Mutations at the interface of an antibody Fv and a DUF2795 protein

The starting design is an antibody Fv modelled against a DUF2795 domain-containing protein from Microbacterium. Its heavy chain (HC) lies mainly along the target's N-terminal loop and a later stretch where a helix runs out into a loop, while its light chain (LC) rests largely against a helical surface. All structures and binding effects described here are predicted by computation, not measured.

Target sequence: MANDPVTRIELYYAIENAFTSPPTDAAALIAAAREHHARPEIIDVLGNLPEGEQFRRLRDVWEHFPDMPTGAVDTLKPTAEGQN

Starting design: VH: QVQLVQSGAEVKKPGASVKVSCKASGYISTQGIVSWVRQAPGQGIEWMGWILVSNGYTNYAQKVQGRVTMTTDRSTSTAYMDLRSLRSDDTAVYYCARNVKEKREGSSKPYWKPVWGQGTTVTVSS VL: DVVMTQSPLSLPVTLGQPASISCRSSQSLVDFIGDTLLNWFQQRPGQSPRRLIYKASDRASGVPDRFSGSGSGTDFTLKISRVEAEDVGFYYCMQSYFSSRTFGGGTKVEIK

Computed backbone of the complex, before any changes:
Amino acid sequence: MANDPVTRIELYYAIENAFTSPPTDAAALIAAAREHHARPEIIDVLGNLPEGEQFRRLRDVWEHFPDMPTGAVDTLKPTAEGQN
Amino acid sequence: QVQLVQSGAEVKKPGASVKVSCKASGYISTQGIVSWVRQAPGQGIEWMGWILVSNGYTNYAQKVQGRVTMTTDRSTSTAYMDLRSLRSDDTAVYYCARNVKEKREGSSKPYWKPVWGQGTTVTVSS
Amino acid sequence: DVVMTQSPLSLPVTLGQPASISCRSSQSLVDFIGDTLLNWFQQRPGQSPRRLIYKASDRASGVPDRFSGSGSGTDFTLKISRVEAEDVGFYYCMQSYFSSRTFGGGTKVEIK
Repeated sequence: MANDPVTRIELYYAIENAFTSPPTDAAALIAAAREHHARPEIIDVLGNLPEGEQFRRLRDVWEHFPDMPTGAVDTLKPTAEGQN
Repeated sequence: QVQLVQSGAEVKKPGASVKVSCKASGYISTQGIVSWVRQAPGQGIEWMGWILVSNGYTNYAQKVQGRVTMTTDRSTSTAYMDLRSLRSDDTAVYYCARNVKEKREGSSKPYWKPVWGQGTTVTVSS
Repeated sequence: DVVMTQSPLSLPVTLGQPASISCRSSQSLVDFIGDTLLNWFQQRPGQSPRRLIYKASDRASGVPDRFSGSGSGTDFTLKISRVEAEDVGFYYCMQSYFSSRTFGGGTKVEIK
């Protein structure tokens, strides 16, 4: 568990609350992840984001992590409409 | 410009092991994975697994699970794939690959280009 | 295990004419934010593979606009609008939705 790679679904649940009033930034993402009690590996991943960049959507965050796997099991599957 | 340079061709007997290296010749991120695939003569591409550079976590294809070990050495920017208990059907060209960040003019968004090694031919014959 | 099925296995084409390659996955490749994690690779004879298309329809840098990808869910198509001699080789789809990647069996494109 602690050594498992960070997945896109896990990151989503850790930072989703930072997108209630977009745009957001790396500091707000880290704050949301800490409020979620996210494991240190998630904090480390978010620490690689550029401090000055603003993010409008979750997918803008994942553009920085092309190798991040979607999830292991029970992955949520949104409709083709996507999330904004 | 990043290149992935792999170790040279190997000829092995059944039951032996082979360790293929994959060295980056430029800046590489400590984030991301190194993927390994192989291609037997006249066959398609088969995924073998990947290793997460940051912590060494591995995900192996079921067909090679138990016979493969992937590792990295950050000090030399080199990834390794060690395949044990070789069989004649392990004869293939082995490739490493990873995403490399590229600058994109006029955009703040990163662009990631997959870069492939040149391939390492491993021949397993008695 | 996600199965990726390509058709046809061999595709003889006439220069200047369109070509179309099909790929089907045994499971949807659409992730929870709506991205379709399907890739197309080209492998010219004697060369390492190169990515043509990612996210089902996004052209990789340096790939000519005669290559296009389409599809969603489980059914995908790679099209070459006007085949050129340099397009000879093998084409593979690959899913990157699951941590365990899976390639299609490949399609050989050749000039008839």

Numbering is sequential along each chain and follows no antibody scheme. Binder residues are marked HC or LC, and unmarked residues belong to the target. Each variant is made from, and compared with, the best design so far, called the parent.

At the outset, CDR-L1 places LC Phe32 among Arg8, Ile9, Tyr12 and Trp62, and LC Ile33 against Arg59 and Trp62. LC Asp35 forms a salt bridge with Arg59, as LC Lys55 of CDR-L2 does with Glu63, and LC Tyr97 of CDR-L3 makes a backbone hydrogen bond to Thr70. HC Leu52 and HC Tyr57 of CDR-H2 meet Pro5. HC Ile33 of CDR-H1 and HC Asn99 of CDR-H3 hydrogen-bond to Asp67, while HC Trp112 covers His64 and Pro66.

The first variant changes HC Tyr57 to Phe, LC Phe32 to Leu, LC Ile33 to Trp and LC Tyr97 to Met, and predicted binding is about the same. LC Leu32 gives up Arg8, Tyr12 and Trp62, but LC Trp33 touches all of them, so one aromatic ring may be compensating for the loss of its neighbour. HC Phe57 stays on the N-terminal loop and LC Met97 on Thr70. The parent is retained.

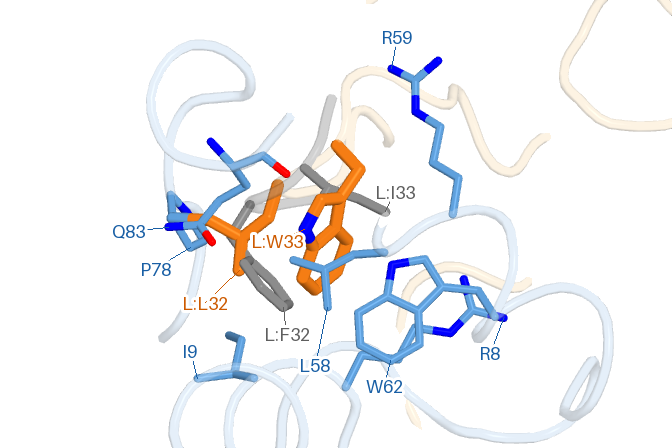
LC Phe32 to Leu and LC Ile33 to Trp beside Arg8, Ile9 and Trp62, with old side chains gray, new ones orange and target residues blue. Dashes in these pictures mark polar contacts in a single prediction; the description keeps to bonds found in a majority of the models.

Changing HC Ile33 to Ser and LC Ile33 to Leu is predicted to weaken binding greatly. In the parent, the HC isoleucine lies against Asp67 and the LC isoleucine against Arg59 and Trp62. The variant cannot be placed reliably on the target, so its contacts are unknown and neither mutation can be singled out.

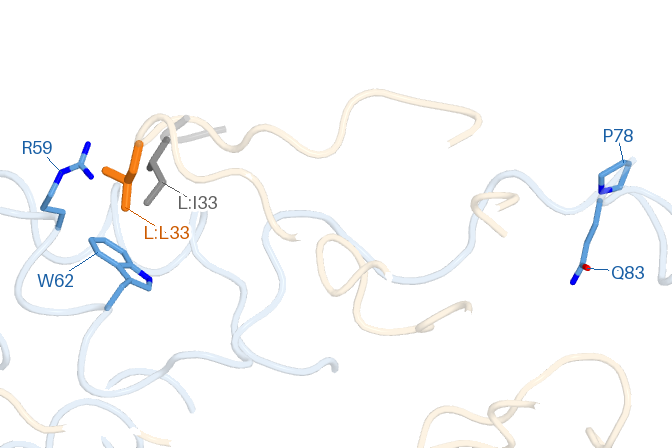
LC Ile33 to Leu, with Arg59 and Trp62.

With LC Lys55 to Tyr and LC Tyr97 to Glu, predicted binding is essentially unchanged. The salt bridge to Glu63 gives way to tyrosine packing against Arg59, and LC Ile33 loses its hold on that arginine as the Fv shifts. LC Glu97 keeps the backbone bond to Thr70 and adds a side-chain hydrogen bond, which may offset the losses. Neither mutation is kept.

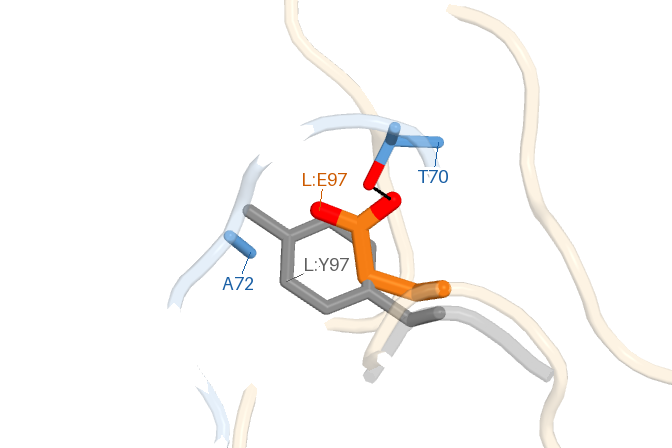
LC Tyr97 to Glu near Thr70 and Ala72, with the old binder laid onto the new pose.

Mutation of HC Tyr57 to Arg and LC Asp31 to Ser, in CDR-L1, is predicted to weaken binding sharply. The tyrosine ring lies on Asp4 and Pro5 in the parent, whereas the aspartate only grazes Arg8 and Thr70. A flexible, charged arginine may replace a flat ring poorly, but there is no dependable model of the complex to confirm this.

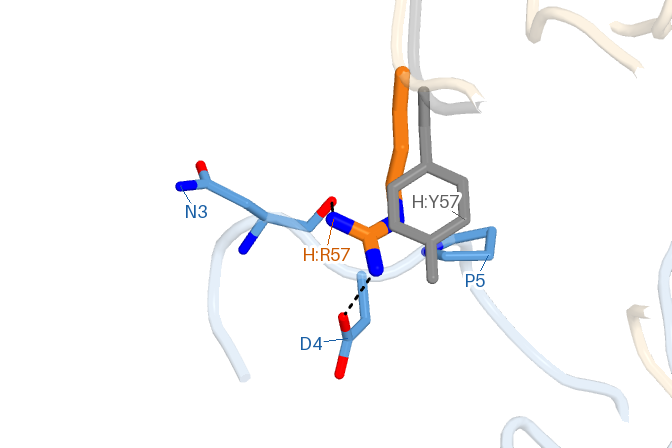
HC Tyr57 to Arg, with Asn3, Asp4 and Pro5.

The pairing of LC Phe32 to Tyr with LC Tyr97 to Arg is predicted to weaken binding. LC Tyr32 keeps Ile9 and reaches Thr70 but loses contacts including Arg8, Tyr12 and Trp62, which suggests that a hydroxyl fits this largely hydrophobic patch poorly. LC Arg97 still touches Thr70 but lacks the backbone hydrogen bond, so either mutation could be responsible.

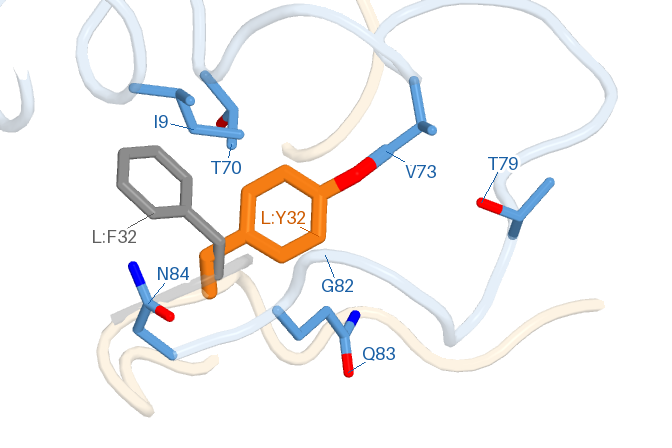
LC Phe32 to Tyr, with Ile9, Thr70 and Val73.

A variant combining HC Gln31 to Leu, HC Leu52 to Ile, LC Asp31 to Thr and LC Ile33 to Leu is predicted to bind far more weakly. It alters the CDR-H1 residue that meets Asn48, along with those on Pro5 and around Arg8, Arg59 and Trp62. No trustworthy arrangement emerges, leaving the cause unresolved.

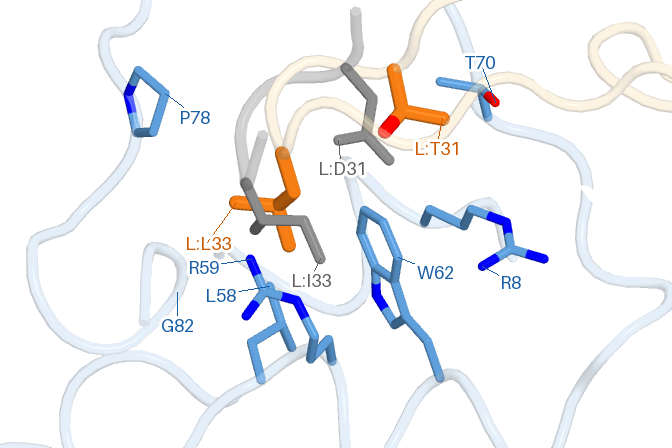
LC Ile33 to Leu and LC Asp31 to Thr, with Arg8, Arg59, Trp62 and Thr70.

Together, HC Leu52 to Val and LC Ile33 to Gln are predicted to weaken binding severely. One shortens the side chain that reaches Pro5, and the other puts a polar amide where a hydrocarbon meets Arg59 and Trp62. Both could cost nonpolar packing, although the variant's placement is too uncertain to tell.

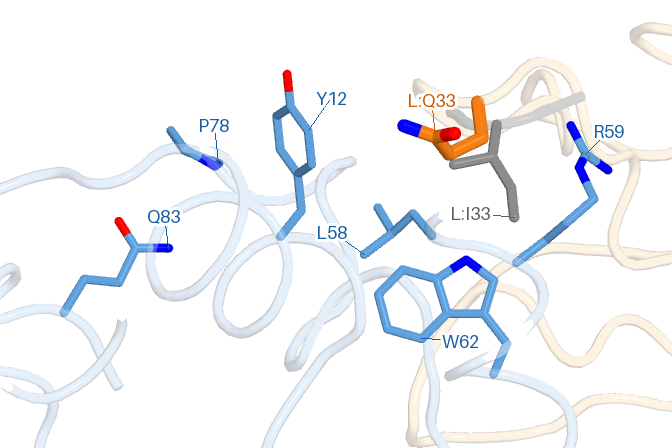
LC Ile33 to Gln, with Tyr12, Leu58, Arg59 and Trp62.

When HC Tyr57 to Arg accompanies LC Asp35 to Trp, predicted binding falls steeply. The pair removes the ring on Asp4 and Pro5 and the charge that pairs with Arg59, and no well-defined complex results. Arginine at HC position 57 is now common to two large losses, which casts suspicion on it without isolating it.

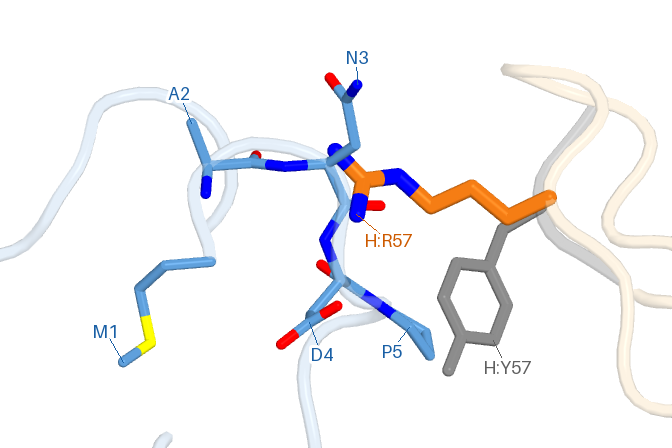
HC Tyr57 to Arg near Asn3, Asp4 and Pro5, with the variant laid onto the earlier design's pose.

Introducing HC Gly32 to Ser in CDR-H1, with LC Asp31 to Arg, LC Asp35 to Ser and LC Tyr97 to Gln, leaves predicted binding much as it was. HC Ser32 and LC Arg31 only brush the target, and the salt bridge to Arg59 disappears. In the shifted pose, LC Gln97 bonds backbone to backbone with Thr70 and LC Arg101 bonds to the backbone of Asp67, perhaps making up the difference. The starting design remains the parent.

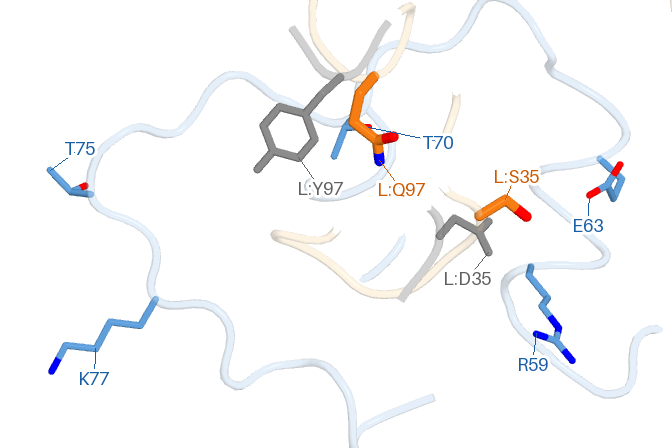
LC Tyr97 to Gln and LC Asp35 to Ser, with Arg59, Glu63 and Thr70.

The combination of HC Gln31 to Asn, HC Gly32 to Leu, LC Asp31 to Leu and LC Ser99 to Ala is predicted to strengthen binding. Two marginal positions gain nonpolar contacts: HC Leu32 meets Pro66, and LC Leu31 settles among Arg8, Ile9, Trp62 and Thr70. HC Asn31 touches Phe65 in place of Asn48, while LC Ala99 in CDR-L3 has no stable partner. The Fv moves, and LC Phe32 loses Arg8 and Trp62. The leucines are a plausible source of the gain, though neither is tested alone. This variant becomes the parent.

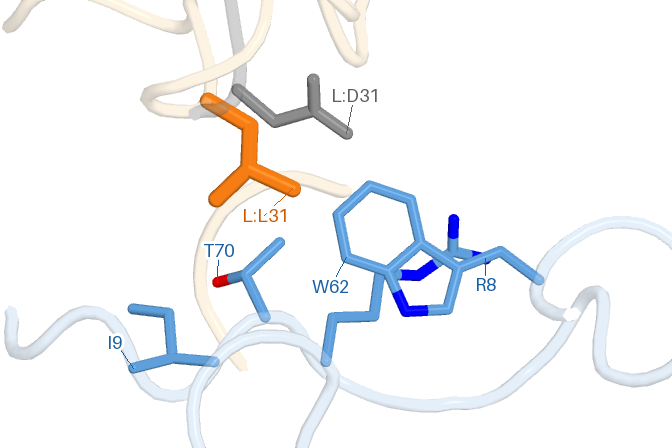
LC Asp31 to Leu, with Arg8, Ile9, Trp62 and Thr70.

On this background, HC Pro114 to Leu, LC Leu31 to Asp, LC Ile33 to Thr and LC Ala60 to Asp are predicted to strengthen binding further. The pose shifts again, and the restored LC Asp31 trades most of the leucine's packing for a salt bridge with Arg8, which it only grazed at the start. What a residue contributes thus seems to depend on how the whole Fv sits. LC Thr33 keeps the contact with Trp62, LC Phe32 regains Arg8, and HC Trp50 reaches Pro5. The mutations in CDR-H3 (HC Leu114) and CDR-L2 (LC Asp60) make no lasting contact, so any effect of theirs is presumably indirect. All four are carried forward.

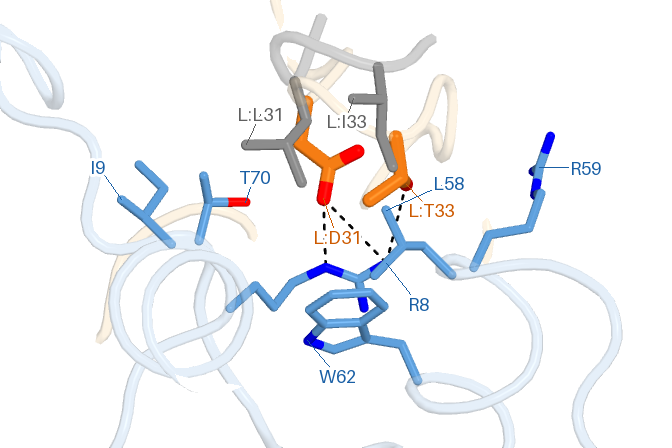
LC Leu31 to Asp and LC Ile33 to Thr, with Arg8, Trp62 and Thr70.

Changing HC Arg104 to Lys and LC Ser96 to Thr is predicted to strengthen binding. Their own contacts do not explain this: before and after, the former, in CDR-H3, has no regular partner, and the latter, in CDR-L3, only skims Pro69. Elsewhere, LC Thr33 gains packing against Leu58 and a hydrogen bond to Trp62, possibly through a small adjustment of the loops. Both mutations join the parent.

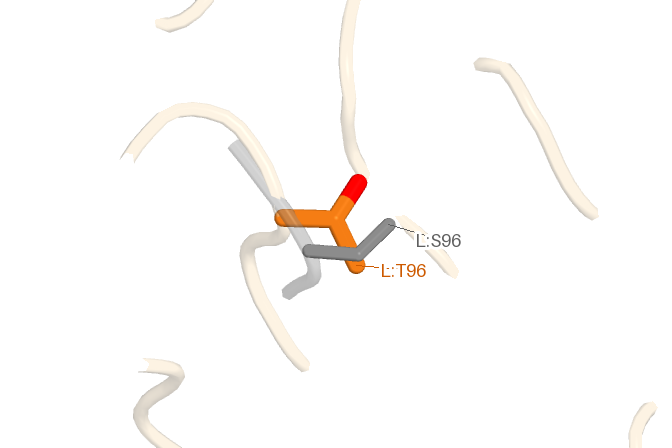
LC Ser96 to Thr, with no target residue near enough to be drawn.

With HC Asn31 to Leu, HC Trp50 to Phe, LC Ser28 to Glu and LC Asp31 to Gly, binding is predicted to be much weaker. HC Leu31 extends from Asn48 to Val45 and Phe65, but the smaller HC Phe50 in CDR-H2 loses Pro5. LC Gly31 has no side chain to offer Arg8 or Thr70, and its neighbours lose packing on Arg8 and Leu58, which suggests a loosening of CDR-L1. LC position 28, in the same loop, stays clear of the target.

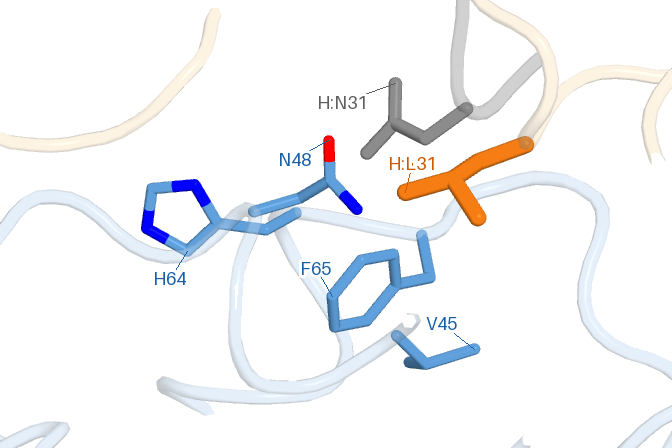
HC Asn31 to Leu, with Val45, Asn48 and Phe65.

Combining HC Tyr57 to Asn, HC Pro110 to Thr, LC Phe32 to Leu and LC Tyr97 to Gly brings a large predicted loss of binding. HC Asn57 scarcely reaches Asn3, where the tyrosine covered Asn3 and Asp4 and hydrogen-bonded to Glu41. HC Thr110 in CDR-H3 lets go of Glu63 and His64. LC Leu32 retains only Ile9 and Tyr12, this time with no adjacent tryptophan to compensate, and LC Gly97 keeps only a backbone bond to Thr70. The damage probably reflects packing lost at several sites at once.

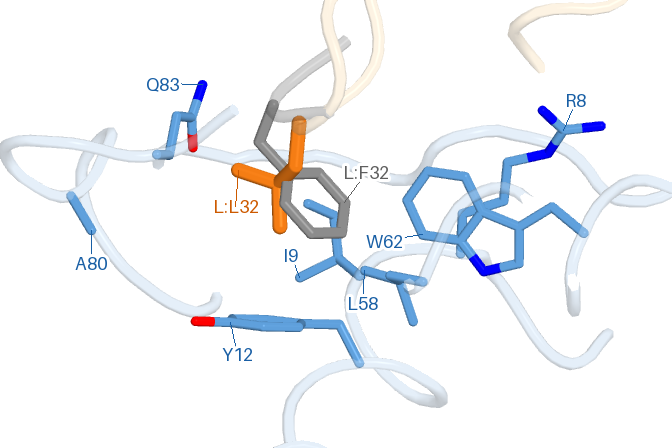
LC Phe32 to Leu, with Arg8, Ile9, Tyr12 and Trp62.

The set of HC Leu32 to Phe, HC Ile33 to Val, LC Lys55 to Tyr and LC Ser100 to Asp is predicted to weaken binding greatly. HC Phe32 loses Pro66 and HC Val33 loses the backbone bond to Asp67, as though CDR-H1 no longer fits this loop. Previously unengaged positions find partners, LC Tyr55 in Arg8 and Arg59, and LC Asp100 of CDR-L3 in Val73. However, LC Thr33 leaves Leu58 and transfers its hydrogen bond from Trp62 to Arg8.

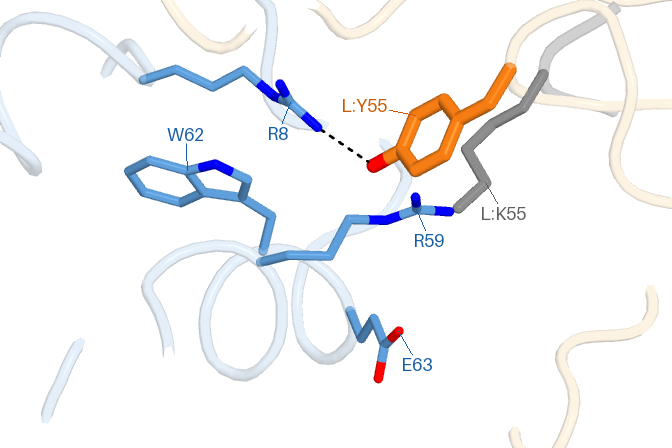
LC Lys55 to Tyr, with Arg8, Arg59, Trp62 and Glu63.

In CDR-H3, HC Lys101 to Glu and HC Lys109 to Gly are predicted to weaken binding. The first removes a glancing contact with His64, and the second removes a positive charge near Arg57, which might have been expected to help. These local changes do not account for the result. LC Thr33 again loses Leu58 and bonds to Arg8 instead of Trp62, pointing to a possible indirect effect. The parent is retained.

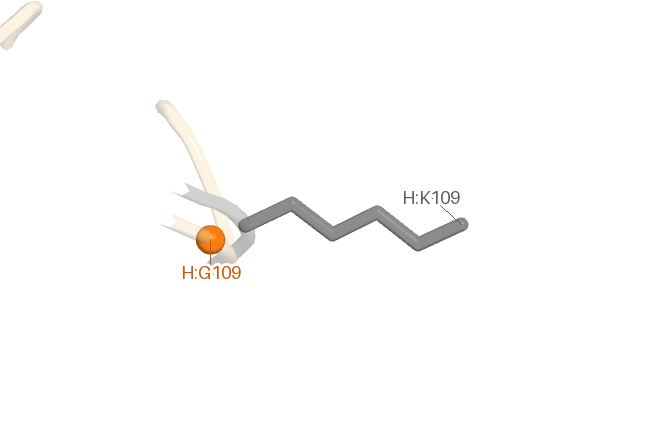
HC Lys109 to Gly, with no target residue near enough to be drawn.

The best design is therefore the parent formed when HC Arg104 to Lys and LC Ser96 to Thr were added, and it is predicted to bind far more strongly than the start. It also carries HC Gln31 to Asn, HC Gly32 to Leu, HC Pro114 to Leu, LC Ile33 to Thr, LC Ala60 to Asp and LC Ser99 to Ala.

Final design: VH: QVQLVQSGAEVKKPGASVKVSCKASGYISTNLIVSWVRQAPGQGIEWMGWILVSNGYTNYAQKVQGRVTMTTDRSTSTAYMDLRSLRSDDTAVYYCARNVKEKKEGSSKPYWKLVWGQGTTVTVSS VL: DVVMTQSPLSLPVTLGQPASISCRSSQSLVDFTGDTLLNWFQQRPGQSPRRLIYKASDRDSGVPDRFSGSGSGTDFTLKISRVEAEDVGFYYCMQTYFASRTFGGGTKVEIK

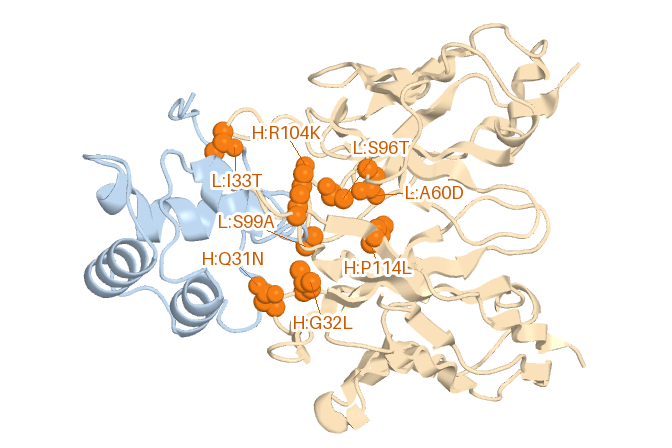
The whole final complex, with the target pale blue, the binder pale orange and side chains that differ from the start as orange spheres.

Because no mutation is tested alone, the target's preferences are inferred from combinations. On the helical surface around Arg8, Ile9, Tyr12, Arg59 and Trp62, the predictions favor a nonpolar aromatic ring flanked by acids: LC Phe32 for packing, LC Asp31 and LC Asp35 for the arginines, and LC Thr33 to touch Leu58 and hydrogen-bond to Trp62. Leucine is also accommodated at LC position 31, and serine at LC position 35. From Glu63 to Asp67, they favor the nonpolar side chains of HC Leu32, HC Ile33, HC Pro110 and HC Trp112, with HC Asn99 bonding to Asp67. The N-terminal loop is best met by aromatics, HC Trp50 and HC Tyr57. CDR-L3 holds Thr70 and Gly71 largely through its backbone, which may be why Met, Glu and Gln are tolerated in place of LC Tyr97.

The predictions disfavor combinations that put Arg or Asn at HC position 57, Gly, Ser or Thr at LC position 31, Leu or Gln at LC position 33, or Arg or Gly at LC position 97. They likewise argue against replacing LC Phe32 without another ring to cover its patch, and against giving up the CDR-H1 hold on Pro66 and Asp67 for new contacts elsewhere.